User: I'm trying to understand a site that poses an awkward chemical problem. A greasy strand runs through it, bordered by loops that carry charged and polar groups. A binder has to cover the grease without stranding those polar groups, and a surface that suits one job can spoil the other. The target is the VOC domain-containing protein from Dehalococcoidia bacterium, possibly one domain of a longer chain. The binder is a 63-residue minibinder. Here are the two sequences.

Target: MSEASMRGPVLILITEDITRAIEYYRDTLGFELANAKPEDDPTWCLLKRDDVRIMFLGQHEHGDEEDGHNHDDEGQDHQHAPGVNSLYFYPDNVDALWDQLKDKIEVEVPLQDMDYGMREFTIRDPNGYALNFGTPNGG
Starting binder: SLPMRVAVKQLSPNQIFINISRGKKEVPFLLVSPDAKKLKKFHNSGDFQKLLDMLKDYAKQYL

This is the structural model for those sequences.
Amino acid sequence: MSEASMRGPVLILITEDITRAIEYYRDTLGFELANAKPEDDPTWCLLKRDDVRIMFLGQHEHGDEEDGHNHDDEGQDHQHAPGVNSLYFYPDNVDALWDQLKDKIEVEVPLQDMDYGMREFTIRDPNGYALNFGTPNGG
Amino acid sequence: SLPMRVAVKQLSPNQIFINISRGKKEVPFLLVSPDAKKLKKFHNSGDFQKLLDMLKDYAKQYL
């Protein structure tokens, strides 16, 4: 069988909660935790699944810069969802992946055939990143 | 020995491309943040240089 191998960039994603990110990607999305430094309270980690490499970098501005203020410029609920960026992944079997994940995740777009030729679904991770999973639907 | 090179390019307010290379080999990274203001602060901080140093160490296994 031909090997479909790609080398994309290693993604570095910023998170407010690196432990939650590790747990979600490892325990829900099936990634392997390959590294975390420092080991007992990581400020970054590397997660791998097949050829996909994701580093999470924790936001670590607390305490030592006296940032306990909240300015009056939060006209909105601060809880605006982060993660306007979309990431695209290419599973070798998108239907099987959907069946594994659909009851464990926040679905943004359910699995369907898109008019641009992809069979695809989209989820929202706890950090607010949109993760798209698709494969060409055979043209 | 060939020199290790680091290239940094701001692609958008939310994305910075970082490429670490030696000769013909390269390891590309894409730094993504949902908050452009926080990314700008991070990019201007010493923590960005710490990130670059860490990425260089990671990239050595492929270069």
């Amino acid at each position: 069988m031909s090997e479909a191998s790609m080398r994309g960039p290693v993604l570095i994603l910023i998170t407010e909660d690196i432990t939650r990110a590790i747990e979600y990607y490892r325990d829900t999305l099936g990634f392997e935790l390959a590294n975390a430094k420092p080991e007992d309270d990581p400020t970054w980690c590397l997660l791998k699944r097949d050829d996909v490499r994701i580093m999470f970098l924790g936001q670590h501005e607390h305490g030592d810069e006296e940032d306990g203020h909240n300015h009056d410029d939060e006209g909105q609920d601060h809880q605006h969802a982060p993660g306007v960026n979309s990431l695209y992944f290419y599973p070798d079997n998108v239907d099987a992946l959907w069946d594994q994940l659909k009851d464990k995740i926040e679905v943004e777009v359910p699995l369907q055939d898109m008019d641009y030729g992809m069979r695809e679904f989209t989820i929202r991770d706890p950090n607010g990143y949109a993760l798209n999973f698709g494969t060409p639907n055979g043209g | 020995s060939l020199p290790m090179r680091v290239a940094v390019k701001q692609l958008s307010p939310n994305q910075i491309f970082i490429n670490i290379s030696r000769g013909k080999k390269e390891v590309p990274f894409l730094l993504v943040s949902p908050d452009a203001k926080k990314l700008k602060k991070f990019h201007n901080s010493g923590d960005f240089q710490k990130l670059l140093d860490m990425l260089k160490d990671y990239a050595k296994q492929y270069l």

What should I keep in mind before we go through the mutations?

Reply: Every structure and every outcome here comes from a model's prediction; nothing has been measured at the bench. On the target, the greasy strand is Val10 to Ile14, with Leu46, Met55 and Leu57 on strands nearby. Around them lie charged residues such as Arg7, Glu16, Lys37 and Glu61. The starting binder has no pose the model is sure of, so its contacts can't be read reliably. It is our first working design, and a mutation is carried forward only if the prediction improves.

User: The first round is p.Met54Glu, on the binder's helix 2. Since the starting pose is uncertain, I can't say what Met54 touches. Is the mutation tolerated without loss of affinity?

Reply: Yes, and predicted affinity even improves, so this becomes the working design. The new Glu54 is modelled in a salt bridge with the target's Lys37. Opposite charges plausibly help here, but without a reliable earlier pose to compare, that remains a guess.

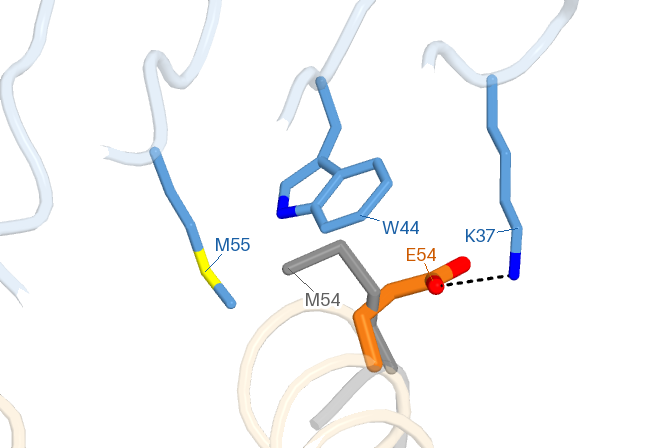
Close-up of p.Met54Glu with the target's Lys37, Trp44 and Met55; the old side chain is gray, the new one orange and the target's residues blue. These views use one predicted model apiece and draw its polar contacts as dashes; the description keeps to bonds found in a majority of the models.

User: Next is p.Val32Trp, on the binder's strand 3. Val32 pairs backbone to backbone with the target's Ile12 and Ile14. Its side chain rests against the target's Leu13 and Tyr129, and its backbone also hydrogen-bonds to Tyr129. Should I expect the mutation to boost binding?

Reply: No, expect a decline in predicted binding. The working design stays as it was. With Trp32 the model no longer settles on a trustworthy pose, so there are no new contacts to read. Tryptophan is far bulkier than valine, and the likely reason is that this closely paired stretch has no room for it.

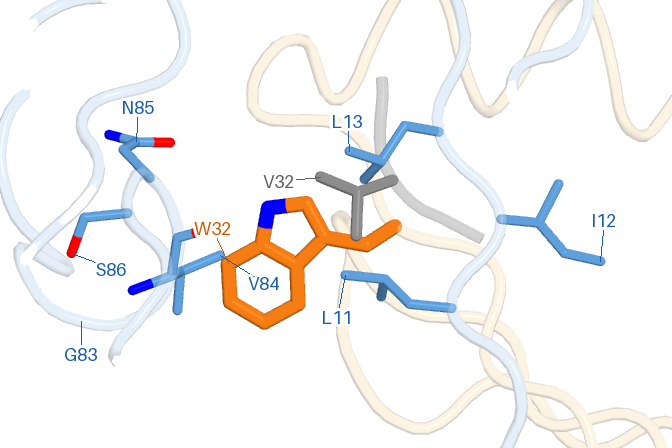
Close-up of p.Val32Trp with the target's Leu11, Ile12, Leu13, Gly83, Val84, Asn85 and Ser86.

User: Now p.Leu39Gln, on the binder's helix 1. Leu39 only grazes the target's Ile14. Does the mutation hurt the binder's binding?

Reply: No, predicted binding is essentially unchanged, and the working design keeps Leu39. Gln39 holds no lasting contact with the target. Elsewhere, the binder's Pro34 now leans on the target's Ile14, while two contacts vanish: the salt bridge from the binder's Lys38 to the target's Glu16, and the packing of the binder's Leu51 on the target's Ile12. Leu39 probably had little to lose, being so marginal to begin with.

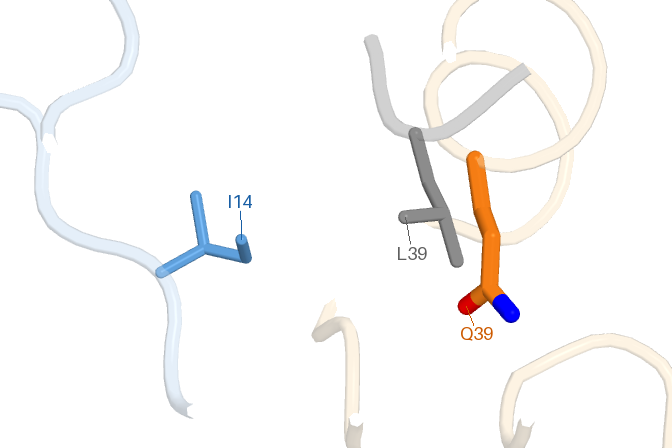
Close-up of p.Leu39Gln with the target's Ile14.

User: The next round is p.Asn14Ile, in a binder loop. Asn14 sits against the target's Val84. Is it tolerated without loss of affinity?

Reply: Yes, it is tolerated, with predicted affinity unchanged. The mutation isn't carried forward. Ile14 rests against the target's Asn85 instead of Val84, so one neighbor is traded for another. A greasy side chain seems to gain nothing over a polar one at this spot.

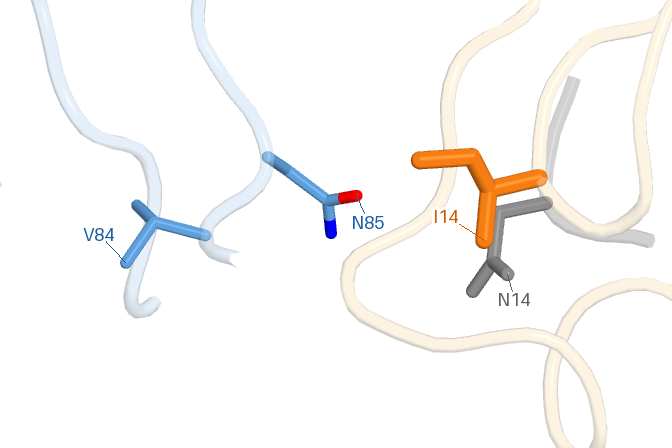
Close-up of p.Asn14Ile with the target's Val84 and Asn85.

User: Then p.Pro34Asn, in the loop that follows the binder's strand 3. Pro34 packs against the target's His80 and Tyr129. Should I expect a boost in binding?

Reply: Yes, a boost is likely, according to the prediction, and Asn34 joins the working design. It keeps the contact with the target's Tyr129, exchanges His80 for Asn85, and its side chain hydrogen-bonds to the backbone of the target's Asn127. The binder's Asn14 loses its contact with Val84 along the way. The probable gain is polarity: asparagine's side chain can hydrogen-bond, and proline's cannot.

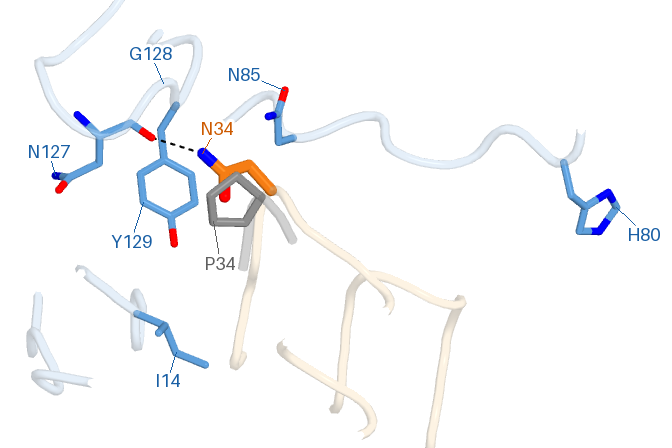
Close-up of p.Pro34Asn with the target's Ile14, His80, Asn85, Asn127, Gly128 and Tyr129.

User: What about p.Leu55Met, on the binder's helix 2? Leu55 packs against the target's Ile12 and Met55. Does this mutation hurt the binder's binding?

Reply: Yes, it hurts predicted binding, and by a large margin. The working design keeps Leu55. The binder's new Met55 still touches the target's Ile12 but loses the target's own Met55, while the binder's Tyr62 picks up a contact with the target's Arg7. The lost greasy contact points in the right direction, yet it hardly accounts for so steep a fall.

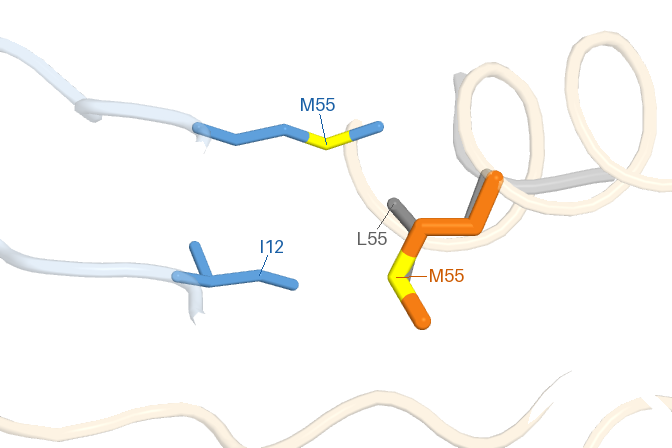
Close-up of p.Leu55Met with the target's Ile12 and Met55.

User: Next, p.Leu30Met, on the binder's strand 3. Leu30 packs on the target's Pro9 and Leu11, and its backbone pairs with that of the target's Val10 and Ile12. Is the mutation tolerated without loss of affinity?

Reply: No, some affinity is lost in the prediction, so Leu30 stays. Met30 keeps the backbone pairing and the contact with the target's Pro9, but no longer packs on Leu11. The backbone of the binder's Asn34 gains a hydrogen bond to the target's Asn85, which evidently doesn't make up for it. The missing contact with Leu11 is the likeliest cause.

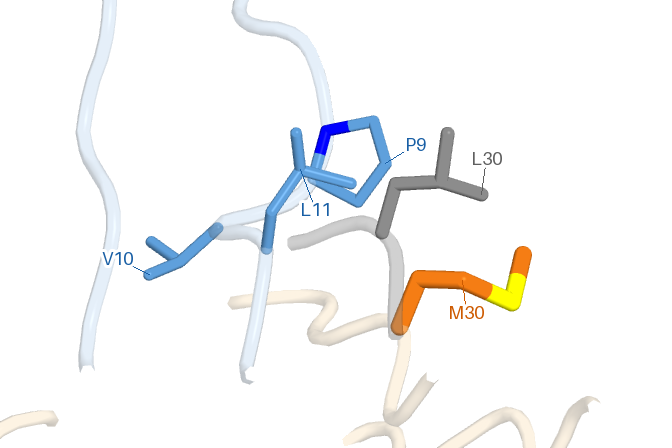
Close-up of p.Leu30Met with the target's Pro9, Val10 and Leu11.

User: Now p.Tyr58Trp, on the binder's helix 2. Tyr58 lies against the target's Val10, Leu46 and Met55. Should I expect it to boost binding?

Reply: No, expect no change in predicted binding, and the working design keeps Tyr58. Trp58 touches the same three target residues. Two other contacts drop out of the model: the binder's Leu51 with the target's Ile12, and the Glu54 salt bridge with the target's Lys37. One large aromatic ring probably does the work of another here.

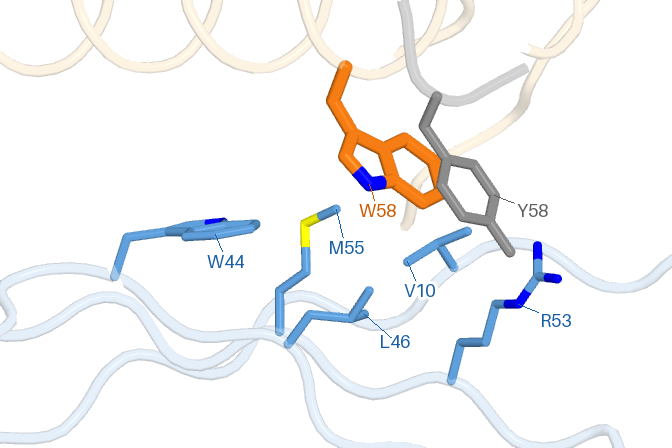
Close-up of p.Tyr58Trp with the target's Val10, Trp44, Leu46, Arg53 and Met55.

User: Back to the binder's loop with p.Asn14His. In the working design, Asn14 has only a fleeting brush with the target's Val84. Does the mutation hurt the binder's binding?

Reply: No, predicted binding is essentially unchanged, and Asn14 stays. His14 looks busier, resting against the target's Val84 and Asn85 and hydrogen-bonding with Asn85. The contacts don't explain why this brings no gain. Isoleucine made no difference here either, so the position seems forgiving.

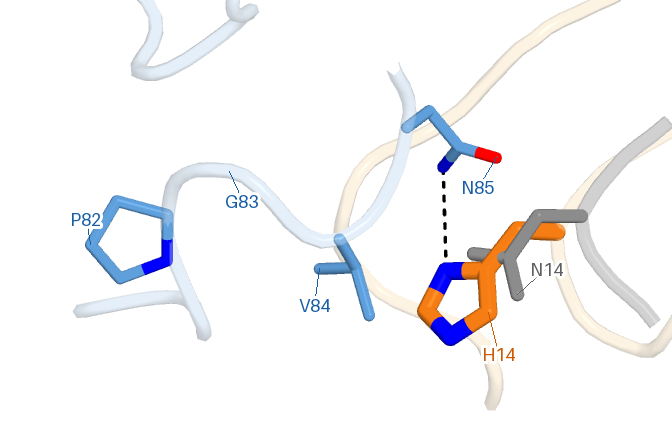
Close-up of p.Asn14His with the target's Pro82, Gly83, Val84 and Asn85.

User: The next one is p.Leu31Gln, on the binder's strand 3. Leu31 packs on the target's Ile12 and Ile14. Is it tolerated without loss of affinity?

Reply: No, affinity is lost in the prediction, and the drop is large. Leu31 remains in the working design. The model finds no dependable pose with Gln31, so no new contacts can be described. The likely reason is a polar side chain placed against two greasy isoleucines.

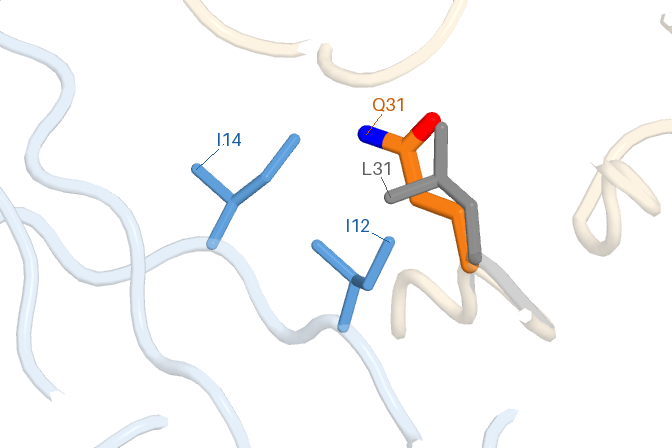
Close-up of p.Leu31Gln with the target's Ile12 and Ile14.

User: Now p.Lys9Glu, on the binder's strand 1. Lys9 has no lasting contact with the target. Should I expect a boost in binding?

Reply: Yes, the prediction points to a boost, and Glu9 enters the working design. Yet Glu9 doesn't reach the target either, and the salt bridge between the binder's Glu54 and the target's Lys37 disappears from the model. The contacts offer no explanation for the gain. The mutation does reverse a charge, but how that would help is unclear.

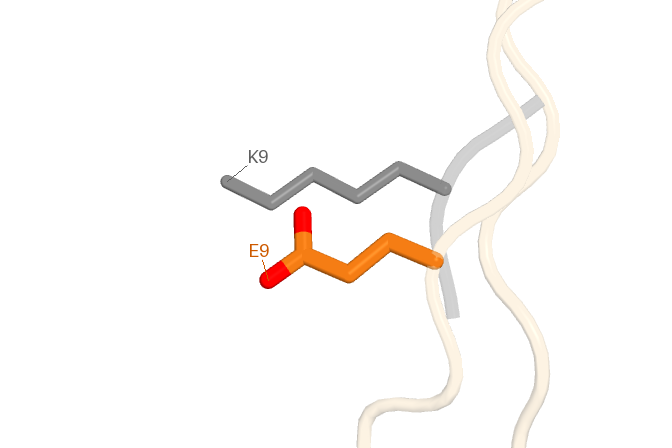
Close-up of p.Lys9Glu, with no target residue close enough to be drawn.

User: That makes p.Glu54Pro interesting. On the binder's helix 2, Glu54 now has no settled partner on the target. Does the mutation hurt the binder's binding?

Reply: No, predicted binding is essentially unchanged, and the working design keeps Glu54. Pro54 packs on the target's Trp44, and the binder's Tyr62 reaches the target's Arg7. In exchange, three binder residues lose contacts with the target: Val32 with Leu13, Leu51 with Ile12, and Tyr58 with Met55. Glu54 had no partner left to lose, which may be why replacing it costs so little. The earlier salt bridge with Lys37 therefore looks dispensable.

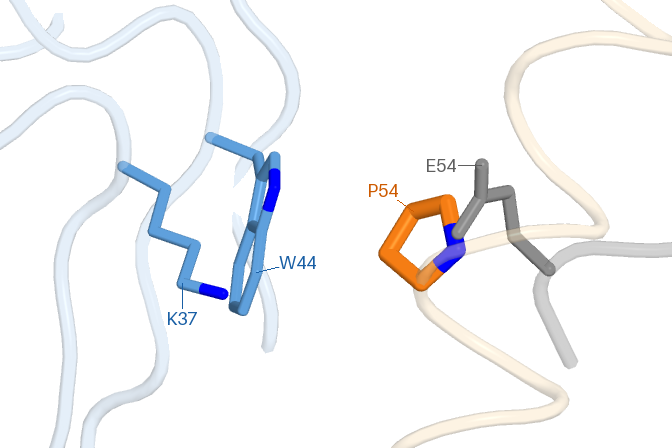
Close-up of p.Glu54Pro with the target's Lys37 and Trp44.

User: Let's return to the binder's strand 3 with p.Leu31Ile. Leu31 still packs on the target's Ile12 and Ile14. Is this mutation tolerated without loss of affinity?

Reply: Yes, it is tolerated, with predicted affinity unchanged, so Leu31 stays. Ile31 holds on to the target's Ile12 but not Ile14, and the binder's Leu51 also lets go of Ile12. Isoleucine is as greasy as leucine and about the same size. Set beside the large loss with glutamine, this suggests that the position mainly needs a hydrophobic side chain.

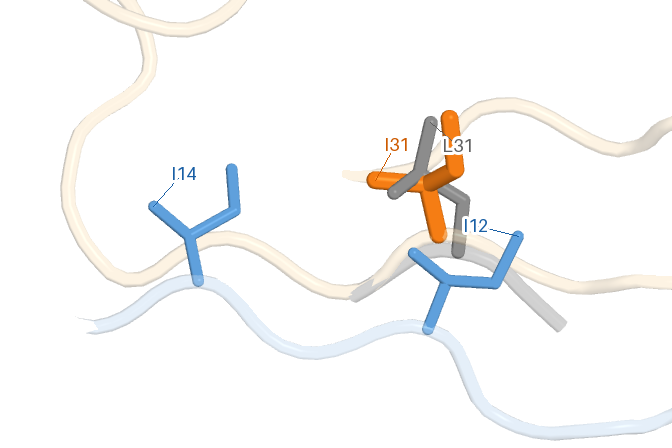
Close-up of p.Leu31Ile with the target's Ile12 and Ile14.

User: And p.Asn34Ile, in the loop after the binder's strand 3? Asn34 hydrogen-bonds with the target's Asn85, its side chain also bonds to the backbone of the target's Asn127 and Gly128, and it packs on Tyr129. Should I expect the mutation to boost binding?

Reply: No, expect a decline in predicted binding. Asn34 stays. Ile34 is well surrounded, packing on the target's His80, Asn85, Gly128 and Tyr129, and the binder's Tyr62 touches the target's Arg7. What it lacks is a side chain able to hydrogen-bond, and that is the probable reason for the loss. Proline shares this limitation and was also predicted to be worse than asparagine.

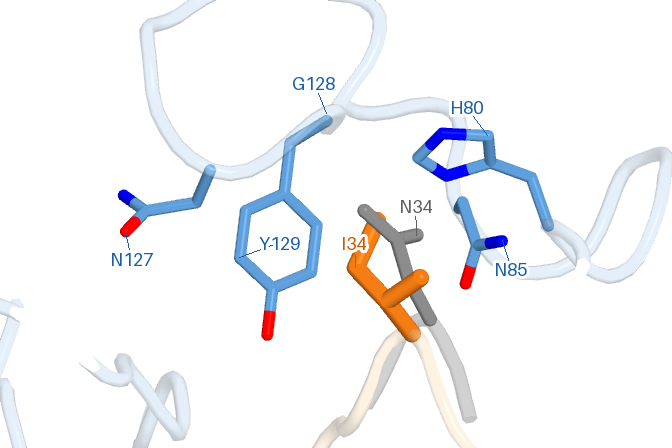
Close-up of p.Asn34Ile with the target's His80, Asn85, Asn127, Gly128 and Tyr129.

User: Next, p.Phe29Lys, on the binder's strand 3. Phe29 packs on the target's Val10 and Ile12. Does it hurt the binder's binding?

Reply: Yes, it hurts predicted binding badly, and the working design keeps Phe29. With Lys29 the model can't commit to a pose, so there is nothing reliable to say about new contacts. A positive charge in place of an aromatic ring, facing a valine and an isoleucine, is a plausible cause.

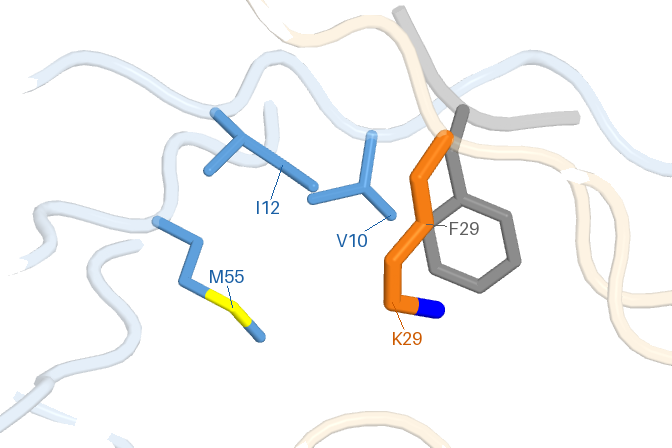
Close-up of p.Phe29Lys with the target's Val10, Ile12 and Met55.

User: Now p.Asp47Glu, near the start of the binder's helix 2. Asp47 keeps no regular contact with the target. Is the mutation tolerated without loss of affinity?

Reply: Yes, and predicted affinity even improves, so Glu47 is carried forward. It makes no lasting contact with the target either. The charge is the same and the side chain only slightly longer, so the contacts leave this gain unexplained.

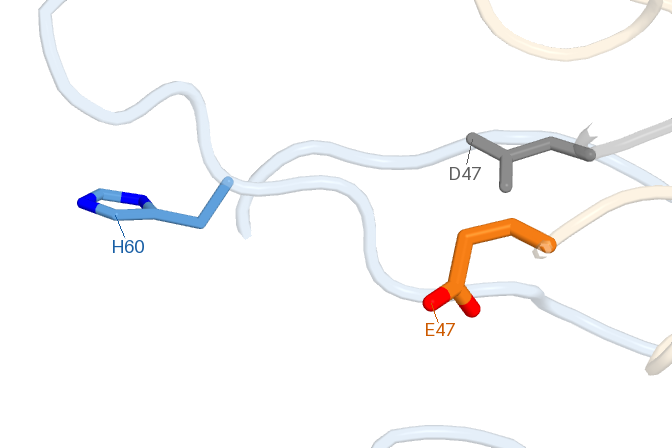
Close-up of p.Asp47Glu with the target's His60.

User: And p.Ser12Thr, on the binder's strand 1? Ser12 doesn't engage the target. Should I expect a boost in binding?

Reply: No, expect no change in the prediction, and the working design keeps Ser12. Thr12 doesn't engage the target either. Both side chains are small and carry a hydroxyl group, and a modest swap away from the interface probably has little to act on.

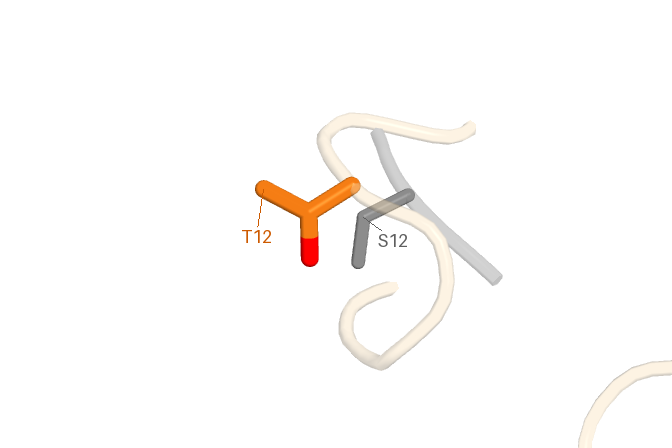
Close-up of p.Ser12Thr, with no target residue close enough to be drawn.

User: So which design comes out on top?

Reply: The best is the starting binder with p.Lys9Glu/p.Pro34Asn/p.Asp47Glu/p.Met54Glu. It is predicted to be far better than the start, and its pose is now one the model is confident in. Of the four new residues, only Asn34 has a clear contact with the target in that final model.

Final binder: SLPMRVAVEQLSPNQIFINISRGKKEVPFLLVSNDAKKLKKFHNSGEFQKLLDELKDYAKQYL

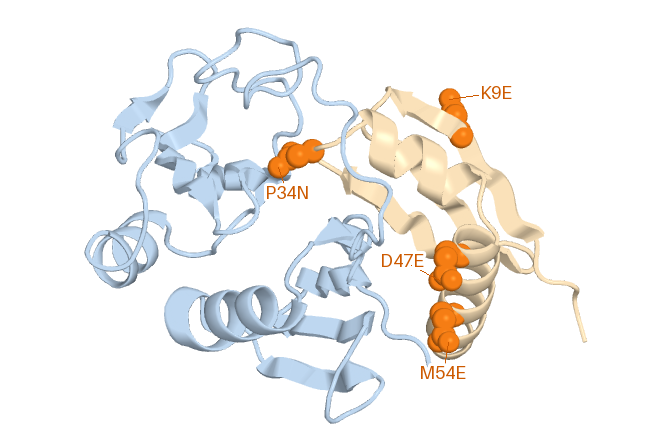
The whole final complex, with the target pale blue, the binder pale orange, and the side chains that differ from the start shown as orange spheres.

User: What does this target want from a binder, then?

Reply: Above all, the predictions favor a greasy strand laid along the target's Val10 to Ile14. The binder's strand 3 does this, with backbone pairing from Pro28, Leu30 and Val32.

The side chains on that strand should stay hydrophobic and fit their places. Position 29 favors phenylalanine over lysine. Position 31 accepts leucine or isoleucine but not glutamine. Position 30 favors leucine over methionine, and position 32 favors valine over the much larger tryptophan.

Just past the strand, position 34 wants a side chain that can hydrogen-bond to the target's loops. Asparagine is predicted to beat both proline and isoleucine there, so extra greasy contact is no substitute.

On helix 2, leucine is strongly favored over methionine at position 55, though the contacts don't fully say why. Position 58 takes tyrosine or tryptophan equally well. In the final model, Phe42 and Leu51 also cover the target's Leu57, and Lys38 pairs with the target's Glu16 and Glu61. None of those three was mutated, so their importance is only inferred.

Other positions are more forgiving. Position 14 accepts asparagine, isoleucine or histidine, and the single swaps at 12 and 39 change nothing. Glutamate at 54 improved on methionine, but proline later matched it, so a salt bridge to the target's Lys37 shouldn't be treated as essential. Glutamate at 9 and 47 is also favored, for reasons the contacts don't reveal.

What to avoid, then, is polar or charged side chains against the greasy strand, excess bulk where the strands pair, and a side chain at position 34 that can't hydrogen-bond.